# Sequence Changes Across an Antibody Interface with a Bacterial Transmembrane Anchor Protein

## The starting interface

The target was a transmembrane anchor protein from bacteria, possibly a single domain of it. The binder was an antibody Fv, a paired heavy-chain and light-chain variable domain. Residues are numbered sequentially along each chain as shown, not by an antibody numbering scheme.

Target: MKSDEVTVTLKPGEASEIKLEMLDKATVSYEWATDGVPVNHDTHGEPYNGPKGYYHSYSKAKQVKGDKGEFTAIFDGTHGWFWRNRSNRDVTITLKTKGEYLSVKRVI

Starting design: VH: QVQLVESGGGVVQPGRSLRLSCAASGFTLSEYSMHWVRQAPGKGLEWVAIIRYYGGFKYYADSVKGRFTISRDNSKNTLHLQMNSLRAEDTAIYYCARRPPPGSSGGGSKLDEVWGQGTTVTVSS VL: QSVLTQPPSVSEAPRQRVTISCSGSSSNIGFFLVNWYQQFPGKAPKLLIYYDDRRASGVSDRFSGSKSGTSASLAISGLQSEDEAYYYCAARDLSRGTLVFGGGTKLTVL

Predicted starting complex, target first:
Amino acid sequence: MKSDEVTVTLKPGEASEIKLEMLDKATVSYEWATDGVPVNHDTHGEPYNGPKGYYHSYSKAKQVKGDKGEFTAIFDGTHGWFWRNRSNRDVTITLKTKGEYLSVKRVI
Amino acid sequence: QVQLVESGGGVVQPGRSLRLSCAASGFTLSEYSMHWVRQAPGKGLEWVAIIRYYGGFKYYADSVKGRFTISRDNSKNTLHLQMNSLRAEDTAIYYCARRPPPGSSGGGSKLDEVWGQGTTVTVSS
Amino acid sequence: QSVLTQPPSVSEAPRQRVTISCSGSSSNIGFFLVNWYQQFPGKAPKLLIYYDDRRASGVSDRFSGSKSGTSASLAISGLQSEDEAYYYCAARDLSRGTLVFGGGTKLTVL
């Protein structure tokens, strides 16, 4: 069981991704919020040894200021949060994670 | 209108079997994780089993593991609970319920849990 | 014994505020999200609060959820006679690998 807090700042138009390494059937709870600027997000997983280009989306929405949830990994792989800032202002995002993961990786 | 309707309950002797059904309308059952929760007379809620929307992965409470099987028929939009080797302690109202998807940012009725009205199983000599 | 501990009953006068506690451990409430359910006699449970503090569709803002450490709380303000019901907390528990419910709390509006 691990617990992490990660902060990401996105300039206008930028995107970023935070991923957890998770084994199949592992569960994580999370909450992320912006500093008030909305972002587009996709919470998704990519299997280590899956079909090329395959991923599964757990949650996604456009122009939101946060998301809180809990998901169970459906395969061994990397499972995480993609954000894109479509606004004309900088946005700071704070992500909190708690659960059954092996490590946290930043992916740009 | 989103709805779940359970059926198949009844009175049976210990050691017998029953098969519960849960008919879903107003949504596609295979897009959601579905679970069974039971409530013994005068008691609280007890989780029984879940079938996940992805991969059909199934999980059971220790009290029913090896005796109960959760399944779904996507063509008929129905959820099932096969209950074998029934015991007196399995006596309860059995509810089926739709779990919300992961995440909360979308809001609206997609995040609602939907429960059926229950079907009663009585196991007695 | 219930993995999540709730008081068996609470009571309060109309228009007042009541809280219902749910005590767990790091293997459940500490790491995972808490849901709250309302159940009237003879009826199915209804989701009130999900993911610790989010209100379900159509739920009055008189209902609120919170969490601190390994304990969760449901607060009901402006009590009405229609709030008289059973209330259950629930969370995933790592030790059991499953969803667990609290024992339930009967709310009486005096």

Every structure and every outcome reported here was computed by a model, and nothing was measured, so whether any of these designs really binds is unknown.

The starting design sat mainly against target strands, with a few loop contacts. In CDR-H3, heavy-chain S104 and S105 formed a dense hydrogen-bond network with target D67 and K68, S105 also reached target H41, and P102 packed against target F71. In CDR-H2, heavy-chain R52 met target T72, Y53 met H56 and Y54 met I74.

The light chain covered the neighboring surface. In CDR-L1, F31, F32 and L33 packed across target M1, T27, S29, G69 and E70. In CDR-L2, D52 and D53 formed salt bridges with target K68, and R54 formed one with E31. In CDR-L3, R92 bonded to target T27, and L94 packed on M1 and E100.

## Light-chain loops along T27, K68 and E70

The first candidate carried light-chain A56P, at the end of CDR-L2. A56 made no steady contact with the target. A56P, compared with the baseline, was predicted to enhance affinity for the target, and it became the new baseline. P56 made no steady contact either, and the backbone hydrogen bond from light-chain Y51 to target K68 disappeared. The contacts therefore do not explain the gain. Proline is common at this point in human lambda light chains, so a better-shaped loop is a possible, unproven reason.

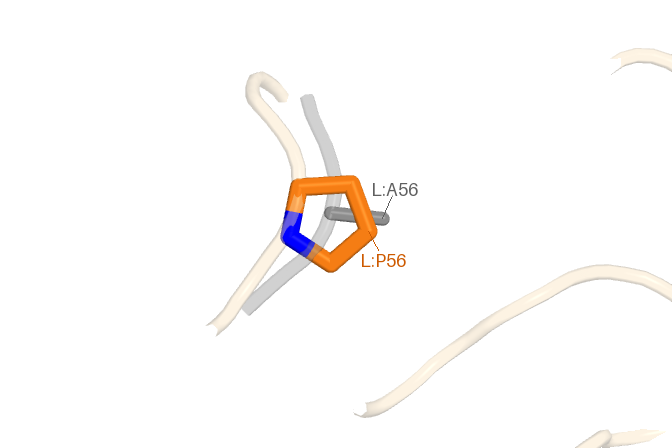
Light-chain A56P, with the old side chain in gray and the new one in orange; target residues would be blue, but none lies close enough to be drawn. Dashes in these pictures mark polar contacts in a single prediction; the text counts only contacts that most of the models share.

The next candidate combined heavy-chain D112N, late in CDR-H3, with light-chain F32L in CDR-L1. D112 had no steady target contact, while F32 packed on target M1, T27 and E70. Predicted affinity after D112N and F32L stood above that of the baseline, and the pair was carried forward. N112 still touched nothing steadily. L32 kept T27 and E70 but gave up M1, and light-chain R92 gained a hydrogen bond to target T72. That bond may have helped, but the two mutations were not separated.

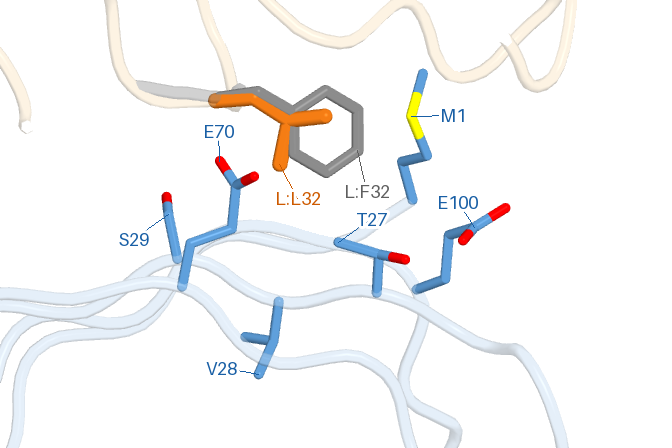
Light-chain F32L near target residues M1, T27, S29 and E70.

Heavy-chain Y59P and light-chain L33Q were then tried together. Y59, in CDR-H2, only grazed target K25. L33, in CDR-L1, was much more engaged, packing on target S29, K68, G69 and E70 while its backbone bonded to E70. Against the target, the Y59P and L33Q variant performed far worse than the baseline in the prediction, and the baseline stood. The model gave no reliable placement for the variant, so its new contacts could not be read. Swapping a greasy side chain for a polar amide at a well-packed position is a plausible cause, though Y59P could have contributed.

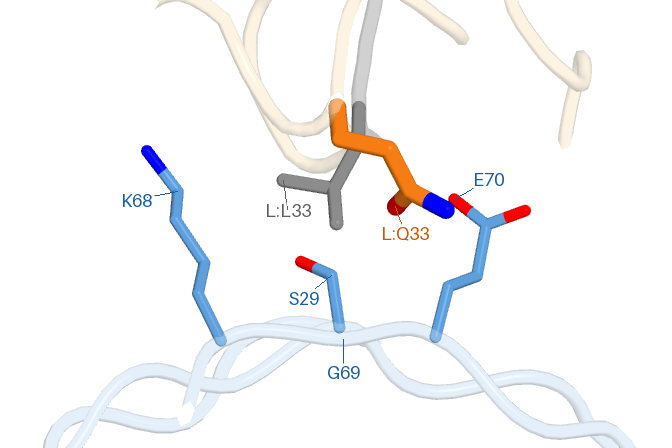
Light-chain L33Q laid onto the earlier design's pose, near target residues S29, K68, G69 and E70.

Light-chain L33Y tested the same CDR-L1 position alone, replacing the leucine that packed on S29, K68, G69 and E70 of the target. With L33Y, the binder's predicted engagement with the target was likely to be severely impaired, and the baseline was kept. Again no trustworthy pose emerged. Tyrosine is larger than leucine and carries a hydroxyl, so it may simply not have fitted the space that leucine filled.

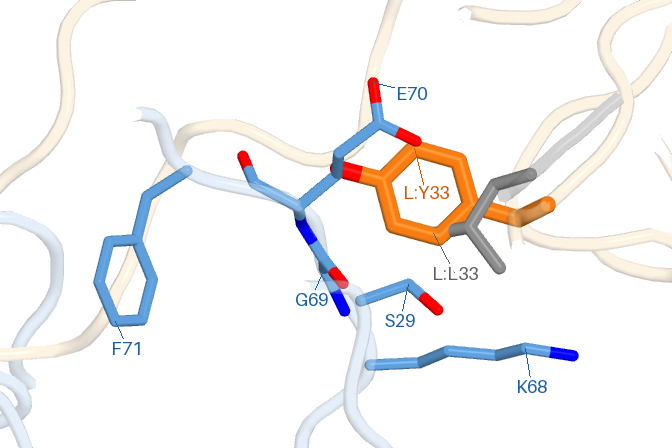
Light-chain L33Y laid onto the earlier design's pose, near target residues S29, K68, G69, E70 and F71.

## The M1 and K98 edge, and the tip of CDR-H2

Two light-chain mutations came next: F31M in CDR-L1 and L94F in CDR-L3. F31 packed on target M1, K2 and K98, with a backbone hydrogen bond to S29, and L94 packed on M1 and E100. This candidate appeared, in the model, to impair binding to the target, and it was not adopted. M31 kept the backbone bond and the K98 contact but lost M1 and K2. F94 kept its contacts and added T27 and G99. The lost packing at position 31 may have outweighed the wider contact at 94, but the pair leaves each mutation's share unknown.

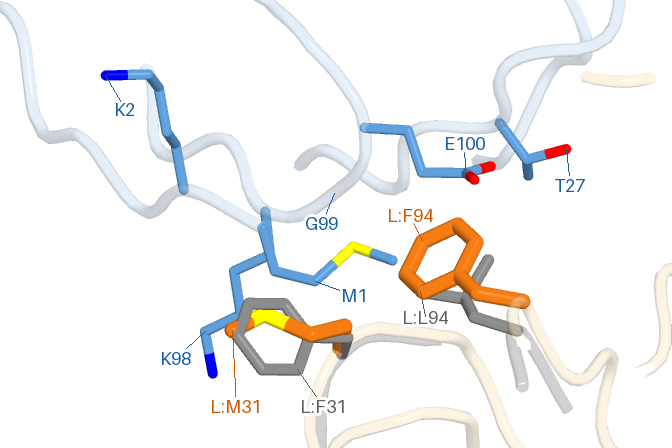
Light-chain F31M and L94F near target residues M1, K2, T27, K98, G99 and E100.

The following candidate joined heavy-chain Y54F, in CDR-H2, to light-chain L32Y, in CDR-L1. Y54 packed on target I74, and L32 packed on T27 and E70. Y54F with L32Y, compared with the baseline, was predicted to reduce affinity for the target, so the baseline did not change. Contacts at both sites actually grew: F54 added target H56, while Y32 added M1 and a hydrogen bond to E100. However, light-chain R92 lost its hydrogen bond to T72. That loss is one possible reason, and the new contacts evidently did not make up for whatever was lost.

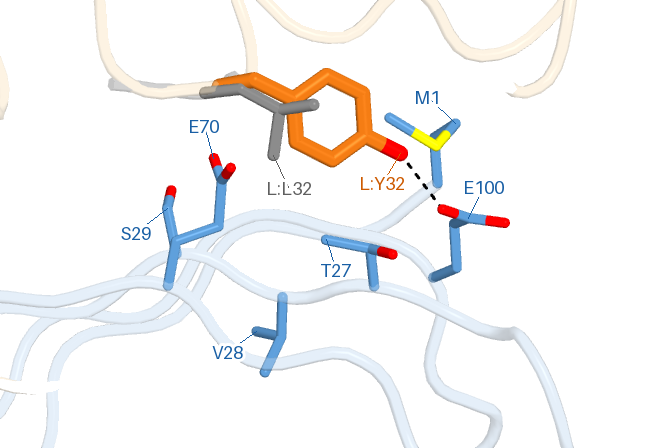
Light-chain L32Y near target residues M1, T27, S29, E70 and E100.

## CDR-H3 against D67, K68 and E70

Heavy-chain Y54W was paired with heavy-chain G103R. Y54 still packed on target I74. G103, in CDR-H3, lay close to target Y30, S59, D67, K68 and G69 but made only slight contact with them. Predicted affinity after Y54W and G103R stood far below that of the baseline, which was retained. The prediction offered no dependable pose. Arginine is very large compared with glycine, which has no side chain, so crowding at position 103 is a reasonable inference, although the enlarged residue at 54 may also have mattered.

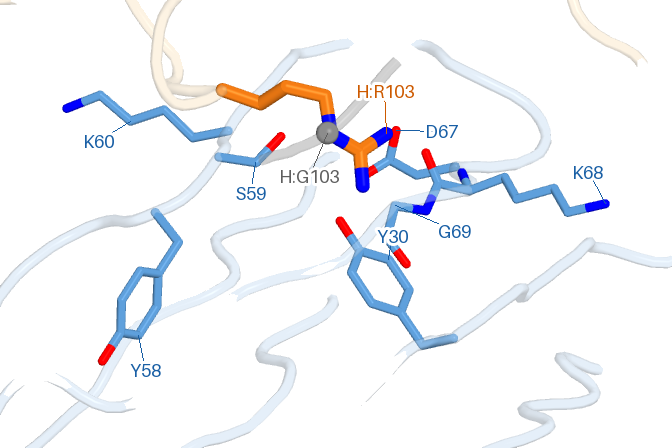
Heavy-chain G103R laid onto the earlier design's pose, near target residues Y30, S59, D67, K68 and G69.

Heavy-chain S104H and S105V altered the two CDR-H3 serines together. The side chain of S104 bonded to target D67 and to the backbone of K68, and its backbone bonded to both residues. The side chain of S105 bonded to H41 and D67, its backbone bonded to D67, and it packed on V64 and D67. Against the target, the S104H and S105V variant was predicted to perform worse than the baseline, and it was set aside. H104 kept only the backbone bonds. V105 packed on A61, V64 and D67 but made no hydrogen bonds. Nearby, heavy-chain P102 lost its backbone bond with E70, and light-chain L33 lost its contact with K68. Valine's side chain cannot form hydrogen bonds, so the thinner polar network probably contributed.

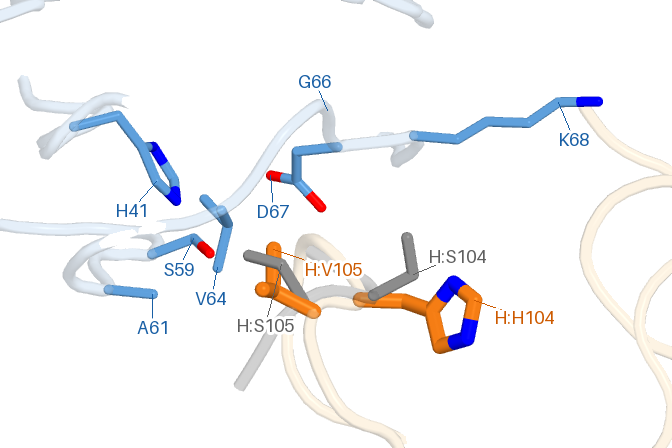
Heavy-chain S104H and S105V near target residues H41, A61, V64, D67 and K68.

Heavy-chain P102A changed the proline just before that stretch of CDR-H3. P102 packed on target Y58 and F71 and shared a backbone-to-backbone hydrogen bond with E70. With P102A, predicted engagement with the target was likely to be preserved, at about the baseline's level, and the baseline stayed in place. A102 kept Y58 and the backbone bond but lost F71. The retained backbone bond, which does not depend on the side chain, may explain why so little changed.

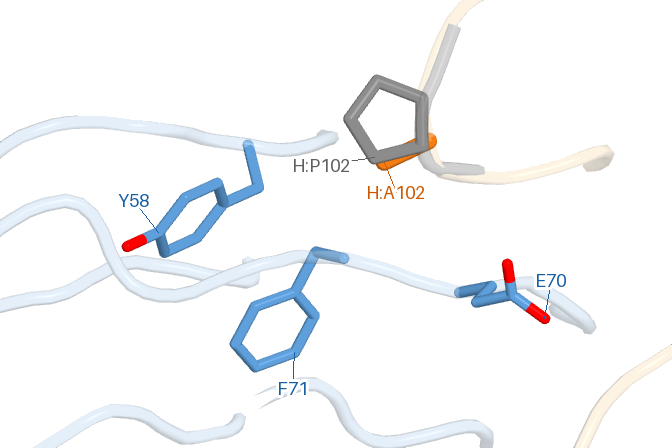
Heavy-chain P102A near target residues Y58, E70 and F71.

Heavy-chain P102F and S104Y were then combined. P102 had the contacts just described, and S104 held its side-chain and backbone bonds to target D67 and K68. This candidate appeared to impair binding to the target in the model, and the baseline held. F102 packed on Y58, E70 and F71 but lost the backbone bond with E70. Y104 retained only a backbone bond to D67, and heavy-chain S105 no longer packed on V64. The bulk of two aromatic residues may have disturbed the hydrogen-bond network, though neither mutation was isolated.

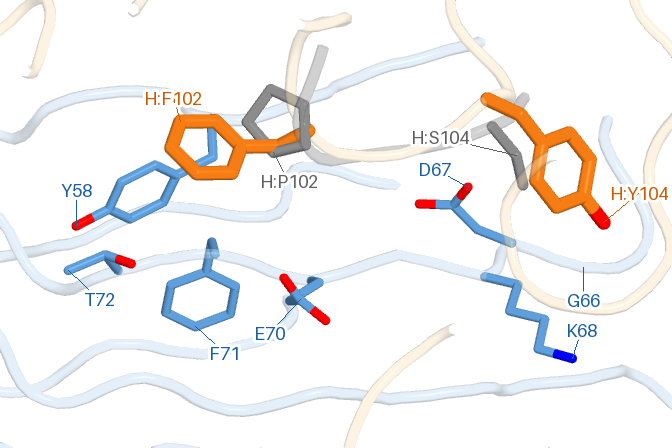
Heavy-chain P102F and S104Y near target residues Y58, D67, K68, E70 and F71.

## Side contacts at T27, H56 and M1

Light-chain L32D and R92K came as a pair. L32, in CDR-L1, packed on target T27 and E70, and R92, in CDR-L3, hydrogen-bonded to T27 and T72. L32D with R92K, compared with the baseline, was predicted to reduce affinity for the target by a wide margin, and it was not carried forward. No reliable pose was available. Aspartate would put a negative charge near the negatively charged E70, a likely source of repulsion. R92K keeps the positive charge, but its own effect cannot be separated.

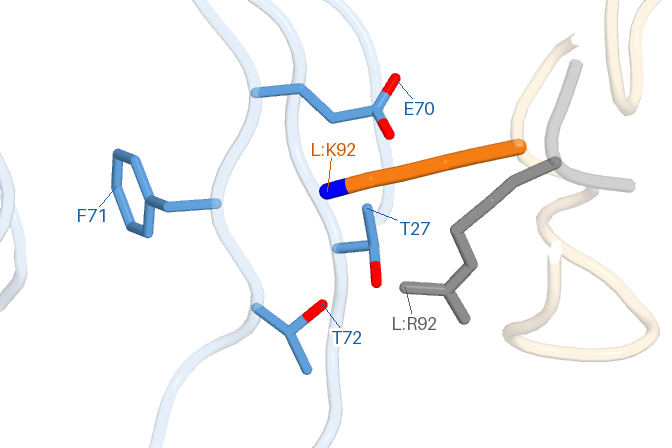
Light-chain R92K laid onto the earlier design's pose, near target residues T27, E70, F71 and T72.

Heavy-chain Y53S was tested alone. Y53, in CDR-H2, packed on target H56 and hydrogen-bonded to it. Predicted affinity after Y53S stood about level with that of the baseline, which remained unchanged. S53 made no steady contact with the target. The smaller side chain gave up the H56 interaction at little predicted cost, which suggests that this contact contributed little.

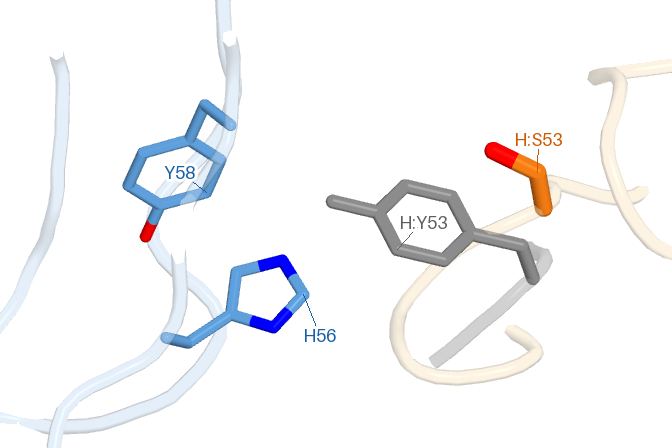
Heavy-chain Y53S near target residues H56 and Y58.

Light-chain L94N, in CDR-L3, replaced a leucine that packed on target M1 and E100. Against the target, the L94N variant was predicted to perform far worse than the baseline, so the leucine stayed. N94 still touched E100 but lost M1. Asparagine is polar and a poor match for methionine's greasy side chain, which probably explains at least part of the drop.

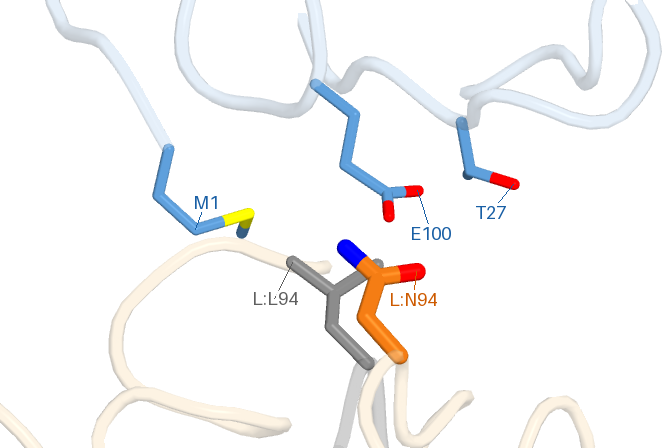
Light-chain L94N near target residues M1, T27 and E100.

## G103, the CDR-H2 flank and L33

Heavy-chain G103T changed the CDR-H3 glycine alone. G103 lay lightly against target Y30, S59, D67, K68 and G69. With G103T, predicted engagement with the target was likely to be severely impaired, and the baseline was kept. The model reached no confident placement. Even threonine's modest side chain may be too much where glycine sits so near the target.

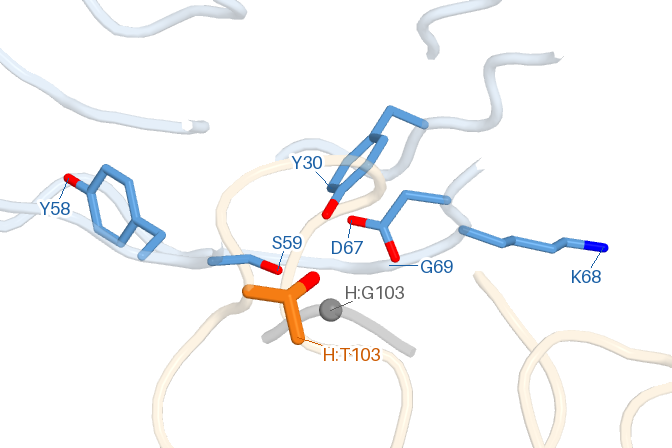
Heavy-chain G103T laid onto the earlier design's pose, near target residues Y30, S59, D67, K68 and G69.

Heavy-chain Y59P returned, now with heavy-chain G107T in CDR-H3. Y59 brushed target K25, and G107 had no steady contact. This candidate appeared to enhance binding to the target in the model, and both mutations entered the baseline. Neither P59 nor T107 contacted the target steadily, so the contacts do not account for the gain, and the pair does not show which mutation mattered.

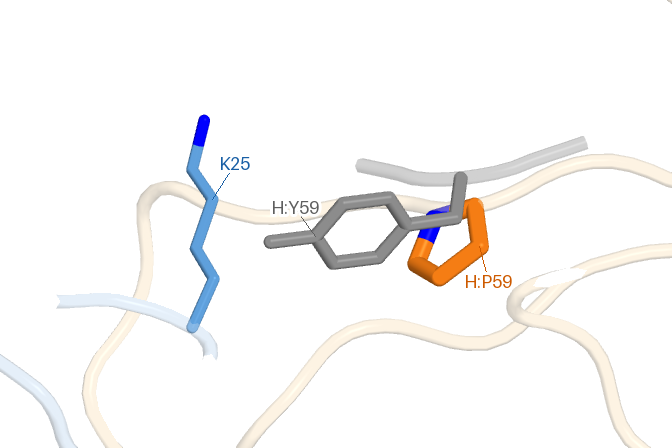
Heavy-chain Y59P near target residue K25.

Light-chain L33M tested another hydrophobic residue at the CDR-L1 position that packed on S29, K68, G69 and E70 of the target. L33M, compared with the baseline, was predicted to reduce affinity for the target, and leucine was retained. M33 kept the backbone bond to E70 and the packing on S29, K68 and G69, but no longer packed on E70. Light-chain G30 also lost its backbone bond to K98. Methionine is greasy but longer and more flexible than leucine, so it may have filled the site less well.

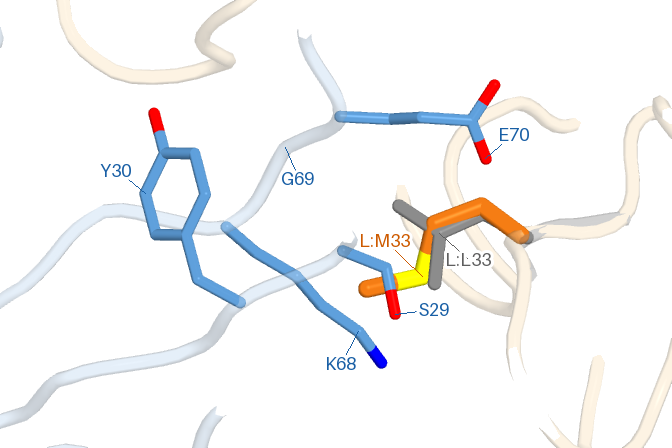
Light-chain L33M near target residues S29, K68, G69 and E70.

Heavy-chain S105A was combined with light-chain L33Q. S105 bonded to target H41 and D67 and packed on V64 and D67, while L33 packed on S29, K68, G69 and E70. Predicted affinity after S105A and L33Q stood far below that of the baseline, which was left as it was. The pose was again too uncertain to read. Alanine cannot replace serine's side-chain hydrogen bonds, and glutamine is more polar than leucine, so either change could have contributed.

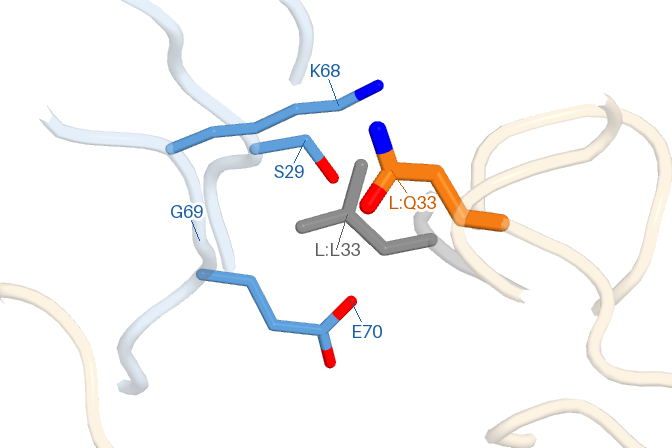
Light-chain L33Q near target residues S29, K68, G69 and E70.

## The final design

The best design carried light-chain F32L and A56P with heavy-chain Y59P, G107T and D112N. It was predicted to be far better than the starting design, with a confidently modelled interface. The serine network, the L33 packing and the K68 salt bridges all remained.

Final design: VH: QVQLVESGGGVVQPGRSLRLSCAASGFTLSEYSMHWVRQAPGKGLEWVAIIRYYGGFKPYADSVKGRFTISRDNSKNTLHLQMNSLRAEDTAIYYCARRPPPGSSGTGSKLNEVWGQGTTVTVSS VL: QSVLTQPPSVSEAPRQRVTISCSGSSSNIGFLLVNWYQQFPGKAPKLLIYYDDRRPSGVSDRFSGSKSGTSASLAISGLQSEDEAYYYCAARDLSRGTLVFGGGTKLTVL

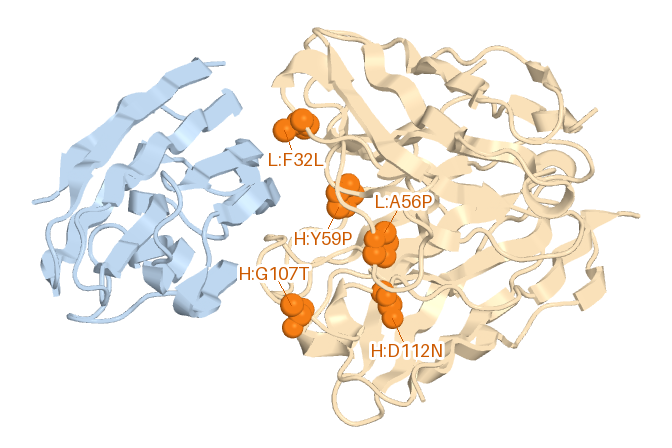
The whole final complex, with the target in pale blue, the binder in pale orange and the side chains that differ from the start as orange spheres.

## What this target wants from a binder

The predictions favor a compact hydrophobic residue at light-chain 33, against target S29, K68, G69 and E70. Leucine outranked tyrosine and methionine in single tests, and both candidates with glutamine fell far behind, though each carried a second mutation. Leucine was also favored at light-chain 94, where asparagine alone was costly beside target M1. Phenylalanine there was tested only alongside F31M.

Heavy-chain 103 is best left as glycine. Threonine alone was strongly disfavored, and arginine fared just as badly in a pair. The neighboring serines, 104 and 105, should keep their small polar side chains facing D67, K68 and H41. Every replacement there ranked lower, but always in combination, so that lesson is less certain.

At light-chain 32, leucine arrived in a favorable pair, while tyrosine and aspartate appeared in unfavorable ones. A modest hydrophobic residue is therefore the safer choice, and a negative charge near E70 is best avoided. Heavy-chain 53 and 102 looked more forgiving, since Y53S and P102A changed little.

Finally, some predicted gains came from positions with little or no target contact. Light-chain A56P helped alone, and heavy-chain Y59P with G107T helped as a pair. Such positions are worth exploring, while the closely packed center of the interface calls for restraint.